Target, a SmpA/OmlA family protein from Chryseolinea: MRTLPLIIGVFLAWNSVGQPMQDKHRPQFYDSTLNGLRLRDRASIERIMGITDNIVDHETEQTEIVNESGNQLLTMIFHPGDVINEFSEFKIEYNKERKLPKFRIYEKEFITGKGIRLGITKEQLLKTLGEPKEKKQDAWLYYYKQKNGLLYFGNYYFKDEMLDGFWFGEEYP
Starting binder, an antibody Fv given as VH and VL: VH: EVQLVESGGGLVQPGGSLRLSCAASGFTLRYRFMHWVRQAPGKGLEWLGEIYARFGVTDYADSVKGRFTISADTSKNTAYLQMNSLRAEDTAVYYCARLEILEGPLVILYWGQGTLVTVSS VL: DIQMTQSPSSLSASVGDRVTITCRASQDIEDYLAWYQQKPGKAPKLLIYSADSLQSGVPSRFSGSGSGTDFTLTISSLQPEDFATYYCQQQYDDIYTFGQGTKVEIK

In silico complex, binder last:
Amino acid sequence: MRTLPLIIGVFLAWNSVGQPMQDKHRPQFYDSTLNGLRLRDRASIERIMGITDNIVDHETEQTEIVNESGNQLLTMIFHPGDVINEFSEFKIEYNKERKLPKFRIYEKEFITGKGIRLGITKEQLLKTLGEPKEKKQDAWLYYYKQKNGLLYFGNYYFKDEMLDGFWFGEEYP
Amino acid sequence: EVQLVESGGGLVQPGGSLRLSCAASGFTLRYRFMHWVRQAPGKGLEWLGEIYARFGVTDYADSVKGRFTISADTSKNTAYLQMNSLRAEDTAVYYCARLEILEGPLVILYWGQGTLVTVSS
Amino acid sequence: DIQMTQSPSSLSASVGDRVTITCRASQDIEDYLAWYQQKPGKAPKLLIYSADSLQSGVPSRFSGSGSGTDFTLTISSLQPEDFATYYCQQQYDDIYTFGQGTKVEIK
């Protein structure tokens, strides 16, 4: 059985999330919120969504939420080995399979704190986030090793030069 | 217990290719940065590159960029170093290493035993 | 890539001596600096991280200092088992450059 004995020490540093600026060179692409929902901040999720029970599906380690019209899907993800009841990753895509999850947020679209949303162009993304760490065929990948030991990542997927989905989060490497 | 075991080293002619493996145990590679570092006989340590296994994102030292490729197979818990267009100066012991969190920053804490690559005609 | 220059390249010292090794970065790397010890035939071993933080299990005679571009590893009272090569490594960007190493020989 594998354990991570250092979790307590990192956990204490992590729970100070309400304060900015543990890291002087936070990159232009750092983007930690979605419609007021904040990564690794269960209280922000409860405040915005008003949901306290059953929001975490411990079998799948995910929670799916659609926007007002149901045409966009947010998946909130736990990272393996993460602290209890913390969502560390947000994945946003068009709801092409027309899923009907339990949860709905009454927003017209999912928008990050820096204004990233489905359907923006590569040019608009580049102006907002800057150059990616790596460009693959239809994806731009960003990552940043934070001073607190967490990895921030942002993956942006394109179809026809338009943002077709994106996935960002903070995790223990 | 965390262990890293390199394999695949040996003798190869200049211009040749060789693939090294780094088998990981005691942790799940998918959520880790893995590094490759080499040391030529009688010389210092040279950092070669890294991969974040989950997304396949890599970085390389200028000295090997374009000739070496780092990859990972998370289903096999193994990282790889593909070395092409090998030169005599690539002769070295090759280590794989894993980053770990130590009260904030990520540092190389776990090292394999190394595998020797000799490039000679 | 950020260049790391160690001084001296080698030194000889007696048991009990205070030994100082320096490392200079080609740009400001804040405190993103680690020190490693390597004995012949072995993988490197982490001594110091974040410029001045001692890794668990490392004897207290080892200490690190500095920030920005200039860093120092100090061994306050050299012991026979400290005969090794020491490396600094910057961890400021995603290209984790090592210094060229400092060989410490015991007279």

Residues are numbered sequentially along each chain shown; the prefixes H: and L: mark the binder's heavy and light chains, and residues without a prefix belong to the target. All structures here are computed, and the effect of each substitution is inferred from how favorably a structure prediction model rates the interface, not from a binding measurement.

The site is a strand surface with a mixed character. Lysines K133, K136 and K145 lie among the acids E89, E134 and E171 and the hydrophobic or aromatic residues L141, Y143, L151, F153 and W167. Loop residues K147 and N148 and the chain's last two residues, Y172 and P173, complete it. In the starting model the heavy chain covers most of this surface, while the light chain reaches K133, Y143, K145 and K147.

The first variant combines H:I101->V in CDR-H3 with L:D94->N in CDR-L3. It performs about as well as the parent in silico, and the parent is kept. H:I101 packs against G149, Y172 and P173; the smaller valine keeps all but Y172. L:D94 forms salt bridges with K133 and K145, whereas asparagine hydrogen-bonds to Y143 and K145. Polar contacts may roughly make up for the lost charge.

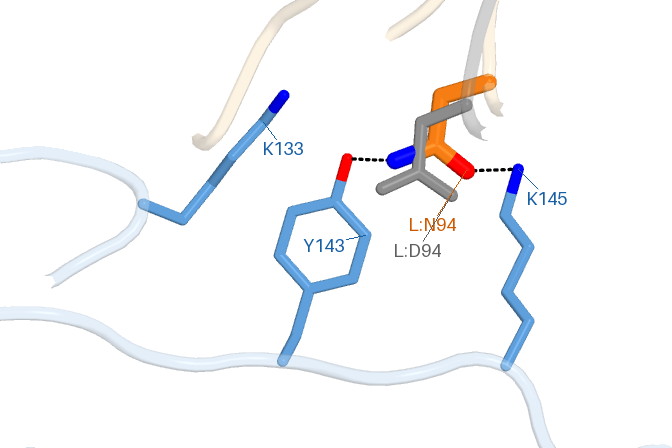
L:D94->N beside the target's K133, Y143 and K145, with the old side chain gray, the new one orange and the target blue. Only one of the repeated predictions is pictured each time, with dashes for its possible hydrogen bonds; only those that persist from model to model count as bonds in the text.

The next variant carries H:F55->Y in CDR-H2 and L:E30->L in CDR-L1. It is a far poorer predicted binder, so the parent stands. H:F55 packs on F153 and W167, and its backbone hydrogen-bonds to K136. L:E30 only grazes K24, H25 and K147. The model settles on no reliable placement for the variant, so its new contacts are unknown. Tyrosine's added hydroxyl may suit the hydrophobic contact poorly, but leucine also removes a negative charge near lysines, and the two effects cannot be separated.

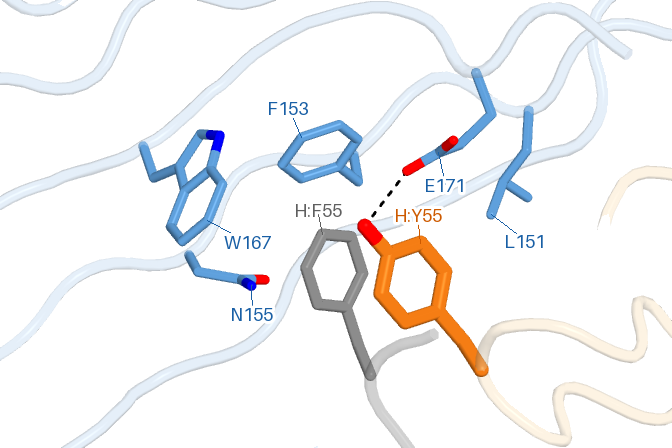
H:F55->Y beside the target's L151, F153, N155, W167 and E171.

H:F55->L is then combined with H:I101->V. Computed binding goes down sharply, and the parent is retained. Leucine is hydrophobic but lacks the aromatic ring that H:F55 sets against F153 and W167, a plausible reason for the loss. The valine made little difference alongside L:D94->N, which points toward position 55 without proving it. The binding pose is again uncertain.

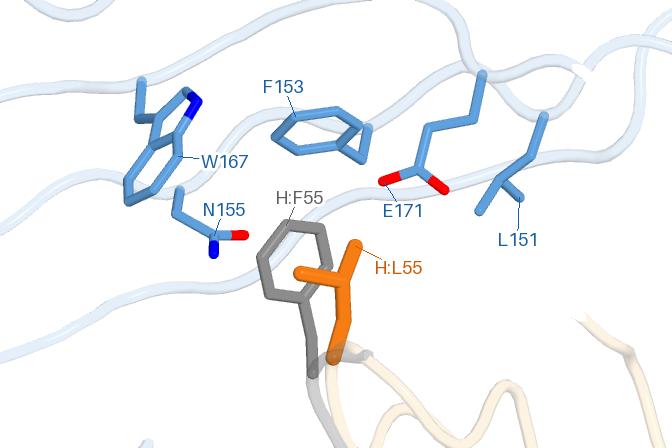
H:F55->L beside the target's L151, F153, N155, W167 and E171.

Another variant pairs H:F33->Q in CDR-H1 with H:L106->T in CDR-H3. The result is a large predicted loss, and the parent is unchanged. H:F33 packs on Y143, K145, L151 and P173, and H:L106 on K145 and P173. Both substitutions put a polar side chain where a hydrophobic one had been, which probably weakens the packing. Their shares are inseparable, and the prediction gives no dependable view of the new contacts.

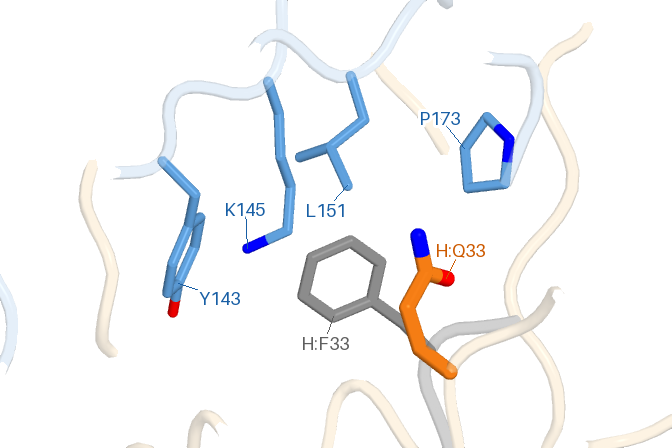
H:F33->Q, laid onto the parent's pose, with the target's Y143, K145, L151 and P173.

H:T28->Y in CDR-H1 and H:G104->Y in CDR-H3 come next. This variant plainly underperforms in silico and is not carried forward. Position 28 has no steady contact with the target before or after. The backbone of H:G104 hydrogen-bonds to the backbone of G149; with tyrosine that bond disappears, leaving only a glancing touch on M21. H:R32 also loses its contacts with P173, and H:I101 its packing on Y172. A bulky side chain in place of glycine may disturb this close approach.

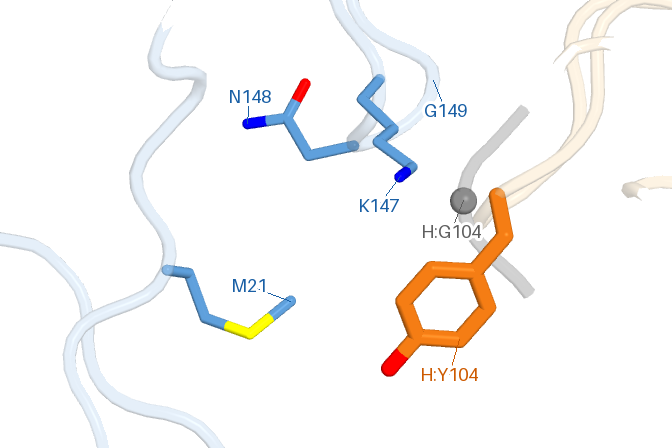
H:G104->Y beside the target's M21, K147, N148 and G149.

In the following variant, H:T28->S accompanies L:D94->E. Predicted performance falls far below the parent's, and the parent remains in place. Glutamate keeps the negative charge that L:D94 directs at K133 and K145, but its side chain is longer. That extra length may be the problem, since asparagine, closer in size to aspartate, was tolerated in an earlier pairing. With no trustworthy pose, this remains a guess; the serine replaces a residue that had no steady target contact.

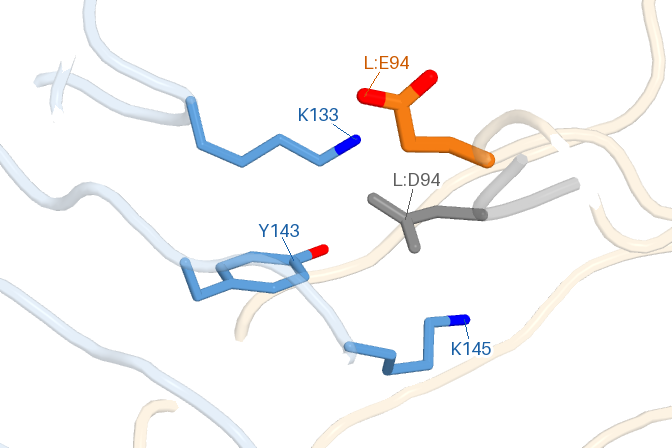
L:D94->E beside the target's K133, Y143 and K145.

H:G104->Y returns, this time with H:T58->Y in CDR-H2. The variant is a far poorer predicted binder than the parent, which is kept. H:T58 contributes a backbone hydrogen bond to E134, and H:G104 its backbone bond with G149. Both positions gain a much larger side chain, so crowding is a reasonable suspicion at either. The model offers no clear pose with which to test it.

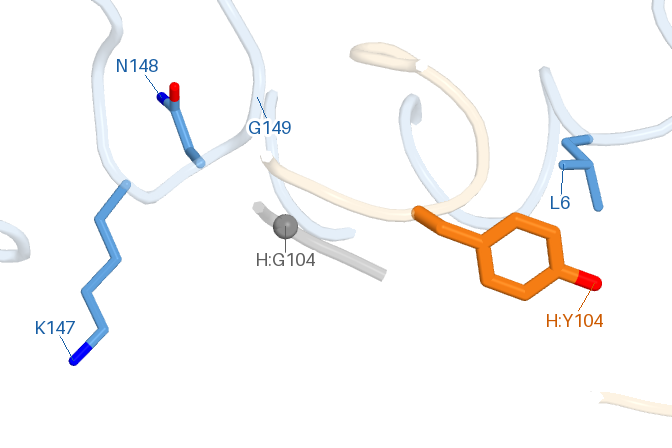
H:G104->Y, laid onto the parent's pose, with the target's L6, K147, N148 and G149.

One variant tests leucine twice, as H:F33->L and L:D94->L. Computed binding drops steeply, and the parent does not change. H:L33 packs only on K145, giving up Y143, L151 and P173. L:L94 keeps just a backbone hydrogen bond to K145, since an uncharged, nonpolar side chain cannot form salt bridges with lysines. Elsewhere, H:R54 loses its packing on W167, H:D59 its hydrogen bond to Y143, and L:D31 its salt bridge with K147. The loss cannot be assigned to one leucine.

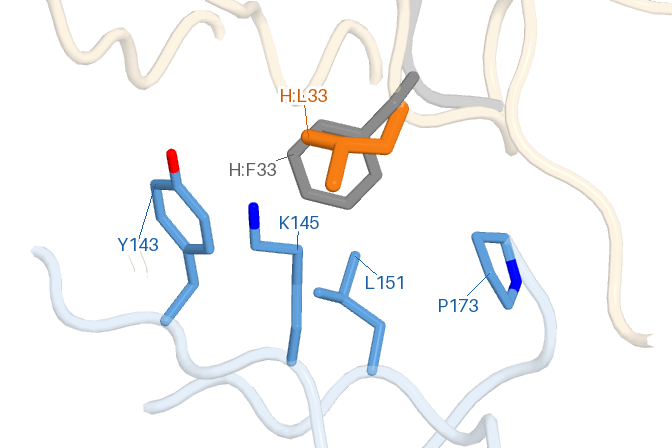
H:F33->L beside the target's Y143, K145, L151 and P173.

H:Y31->N and H:F33->I, both in CDR-H1, are introduced together. This variant outperforms the parent in silico and becomes the new parent. H:Y31 had only skimmed H79, E171, Y172 and P173; the side chain of H:N31 hydrogen-bonds to the backbone of Y172. H:I33 packs on L151 alone, a narrower contact than phenylalanine had. H:Y52 now packs on Y143, H:T58 adds a hydrogen bond to E134, and L:Y92 one to H25. Against this, H:D59 loses its bond to Y143, and L:D31 and L:D94 lose their salt bridges with K147 and K145. The new polar contact at 31 may help, but the gain belongs to the pair.

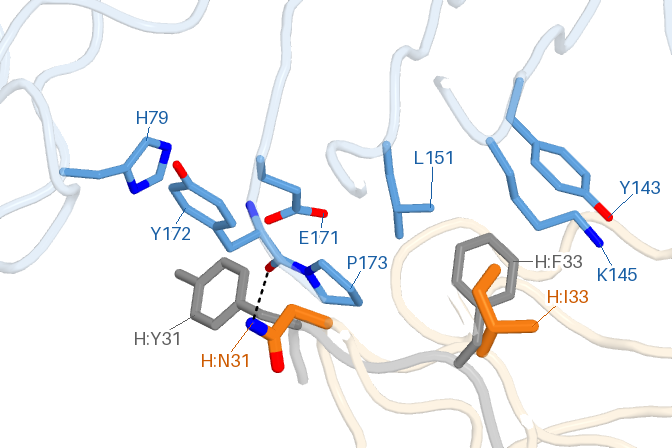
H:Y31->N and H:F33->I beside the target's H79, Y143, K145, L151, E171, Y172 and P173.

On this parent, H:F55->I is tried with H:G104->D. A large predicted loss follows, and the variant is set aside. H:F55 now packs on N155 as well as F153 and W167. Isoleucine, like leucine, offers no aromatic ring, while aspartate adds both bulk and charge at the glycine that bonds to G149. Either change could be harmful, and the uncertain pose does not show which matters more.

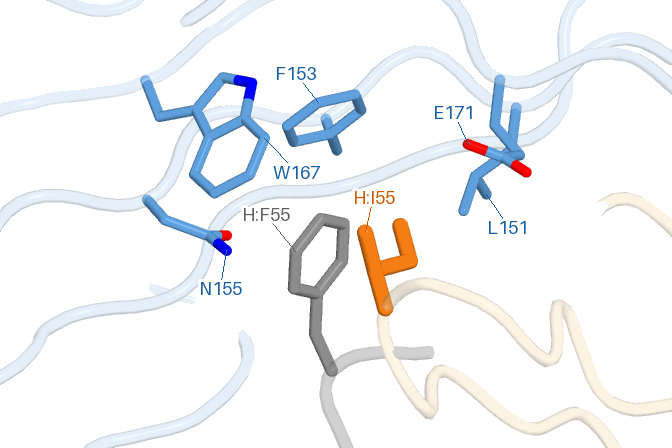
H:F55->I beside the target's L151, F153, N155, W167 and E171.

H:I101->V is next paired with H:E103->D, also in CDR-H3. The variant is a better predicted binder and takes over as parent. Valine keeps the packing on G149 and exchanges Y172 for P173. Position 103 has no steady target contact with either acid. These modest shifts do not really explain the gain, particularly as the same valine brought no clear change in its first pairing.

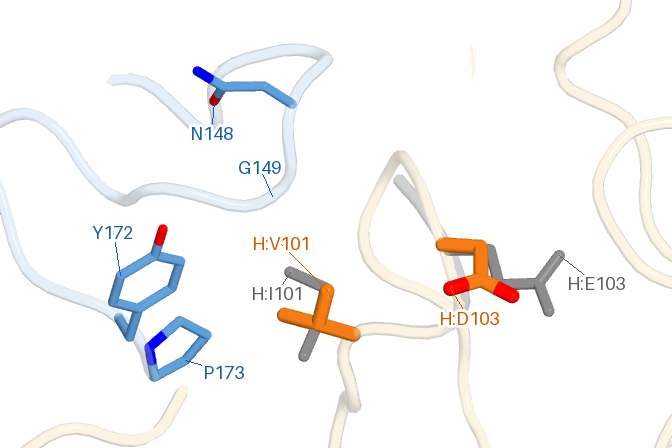
H:I101->V and H:E103->D beside the target's N148, G149, Y172 and P173.

The new parent then receives H:E50->R in CDR-H2 and H:L99->F in CDR-H3. Computed binding goes down by a wide margin, and the parent survives. H:E50 forms a salt bridge with K145 and hydrogen-bonds to Y143. Arginine reverses the charge, so repulsion from K145 is a likely contributor. H:L99 also packs on K145, so the phenylalanine cannot be excluded as a cause, and no reliable pose shows where either new side chain goes.

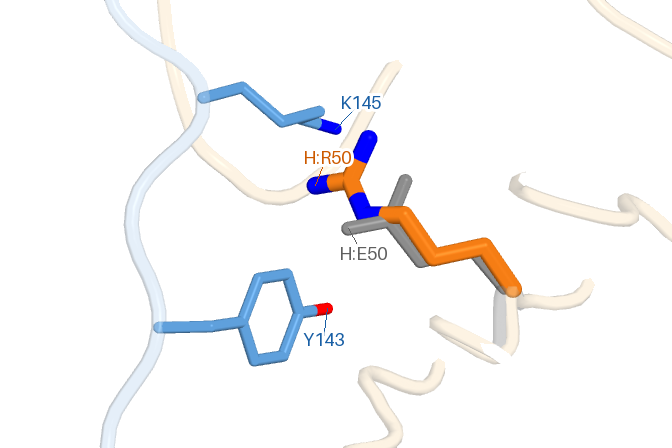
H:E50->R, laid onto the parent's pose, with the target's Y143 and K145.

The next variant joins H:R32->K in CDR-H1 to H:L99->E in CDR-H3. It brings a predicted gain and becomes the parent. H:K32 still packs on P173 but loses arginine's hydrogen bond to that residue's backbone. H:E99 replaces leucine's packing on K145 with a salt bridge, a sensible match of opposite charges. H:I33 now packs on K145 and H:V101 on Y172, while L:Y96 trades packing on K145 for a hydrogen bond. H:E50 loses its packing there. The new salt bridge may account for part of the gain, though the substitutions were not separated.

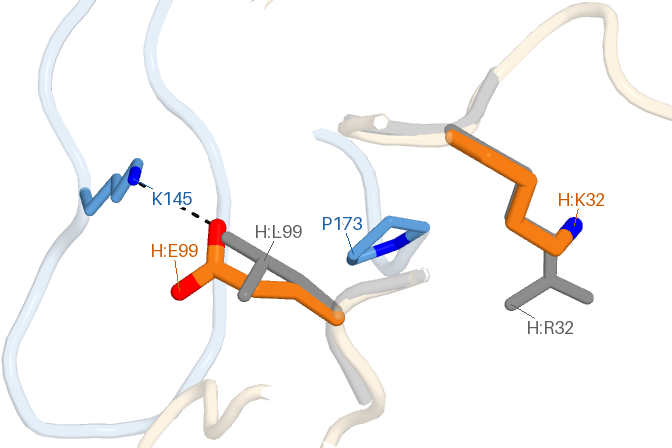
H:R32->K and H:L99->E beside the target's K145 and P173, with the old binder laid onto the new pose.

H:E99->Q is tested with L:D93->E in CDR-L3. Predicted binding is essentially level with the parent, which is retained. Glutamine gives up the salt bridge but hydrogen-bonds to K145 and packs on it, so a neutral polar side chain may serve nearly as well here. L:E93, like the aspartate before it, has no steady target contact. H:L106 additionally packs on G149.

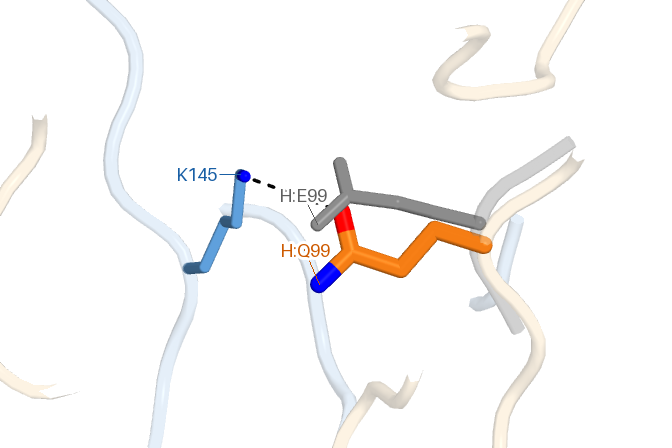
H:E99->Q beside the target's K145.

The best design is therefore the parent of that last variant, carrying H:Y31->N, H:R32->K, H:F33->I, H:L99->E, H:I101->V and H:E103->D. It is a far better predicted binder than the starting design, though whether it binds in reality is unknown.

Best design, VH and VL: VH: EVQLVESGGGLVQPGGSLRLSCAASGFTLRNKIMHWVRQAPGKGLEWLGEIYARFGVTDYADSVKGRFTISADTSKNTAYLQMNSLRAEDTAVYYCAREEVLDGPLVILYWGQGTLVTVSS VL: DIQMTQSPSSLSASVGDRVTITCRASQDIEDYLAWYQQKPGKAPKLLIYSADSLQSGVPSRFSGSGSGTDFTLTISSLQPEDFATYYCQQQYDDIYTFGQGTKVEIK

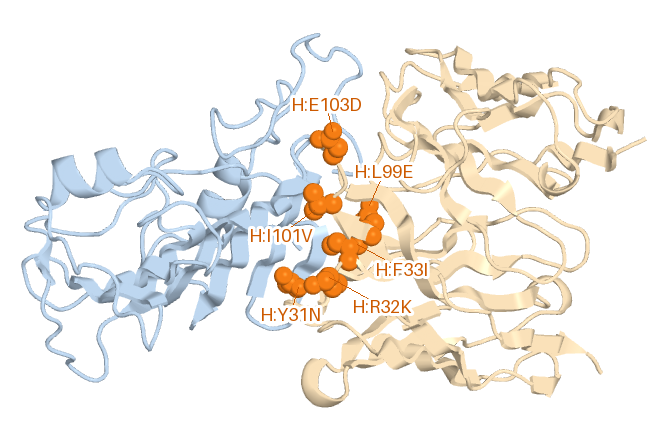
The whole final complex, with the target pale blue, the binder pale orange and the side chains that differ from the start shown as orange spheres.

Taken together, the predictions favor a binder that answers this target's lysines with acids and its hydrophobic strand surface with an aromatic ring. Phenylalanine at H:55, set against F153, N155 and W167, looks most important: tyrosine, leucine and isoleucine all accompanied large losses, though never alone. Around K145, the models favor glutamate at H:50 and glutamate or glutamine at H:99; arginine at H:50 is best avoided, with the caveat that it was tried only alongside phenylalanine at H:99. Facing K133, L:94 favors aspartate, with asparagine a possible substitute, while glutamate and leucine appeared only in much poorer variants.

Glycine at H:104 seems worth keeping for its backbone bond with G149, since tyrosine and aspartate both coincided with losses. Threonine at H:58 likewise looks preferable to tyrosine. At H:33 isoleucine belongs to the best design, while glutamine and leucine fared badly in combination; hydrophobicity alone is therefore not a sufficient guide. H:101 accepts valine or isoleucine, and leucine at H:106 looks safer than threonine. Near the chain's end, asparagine at H:31 and lysine at H:32 suit Y172 and P173 in the final model. H:R54, paired with E89 and E171, and H:D59, paired with K133, were never varied, but their matched charges give good reason to preserve them.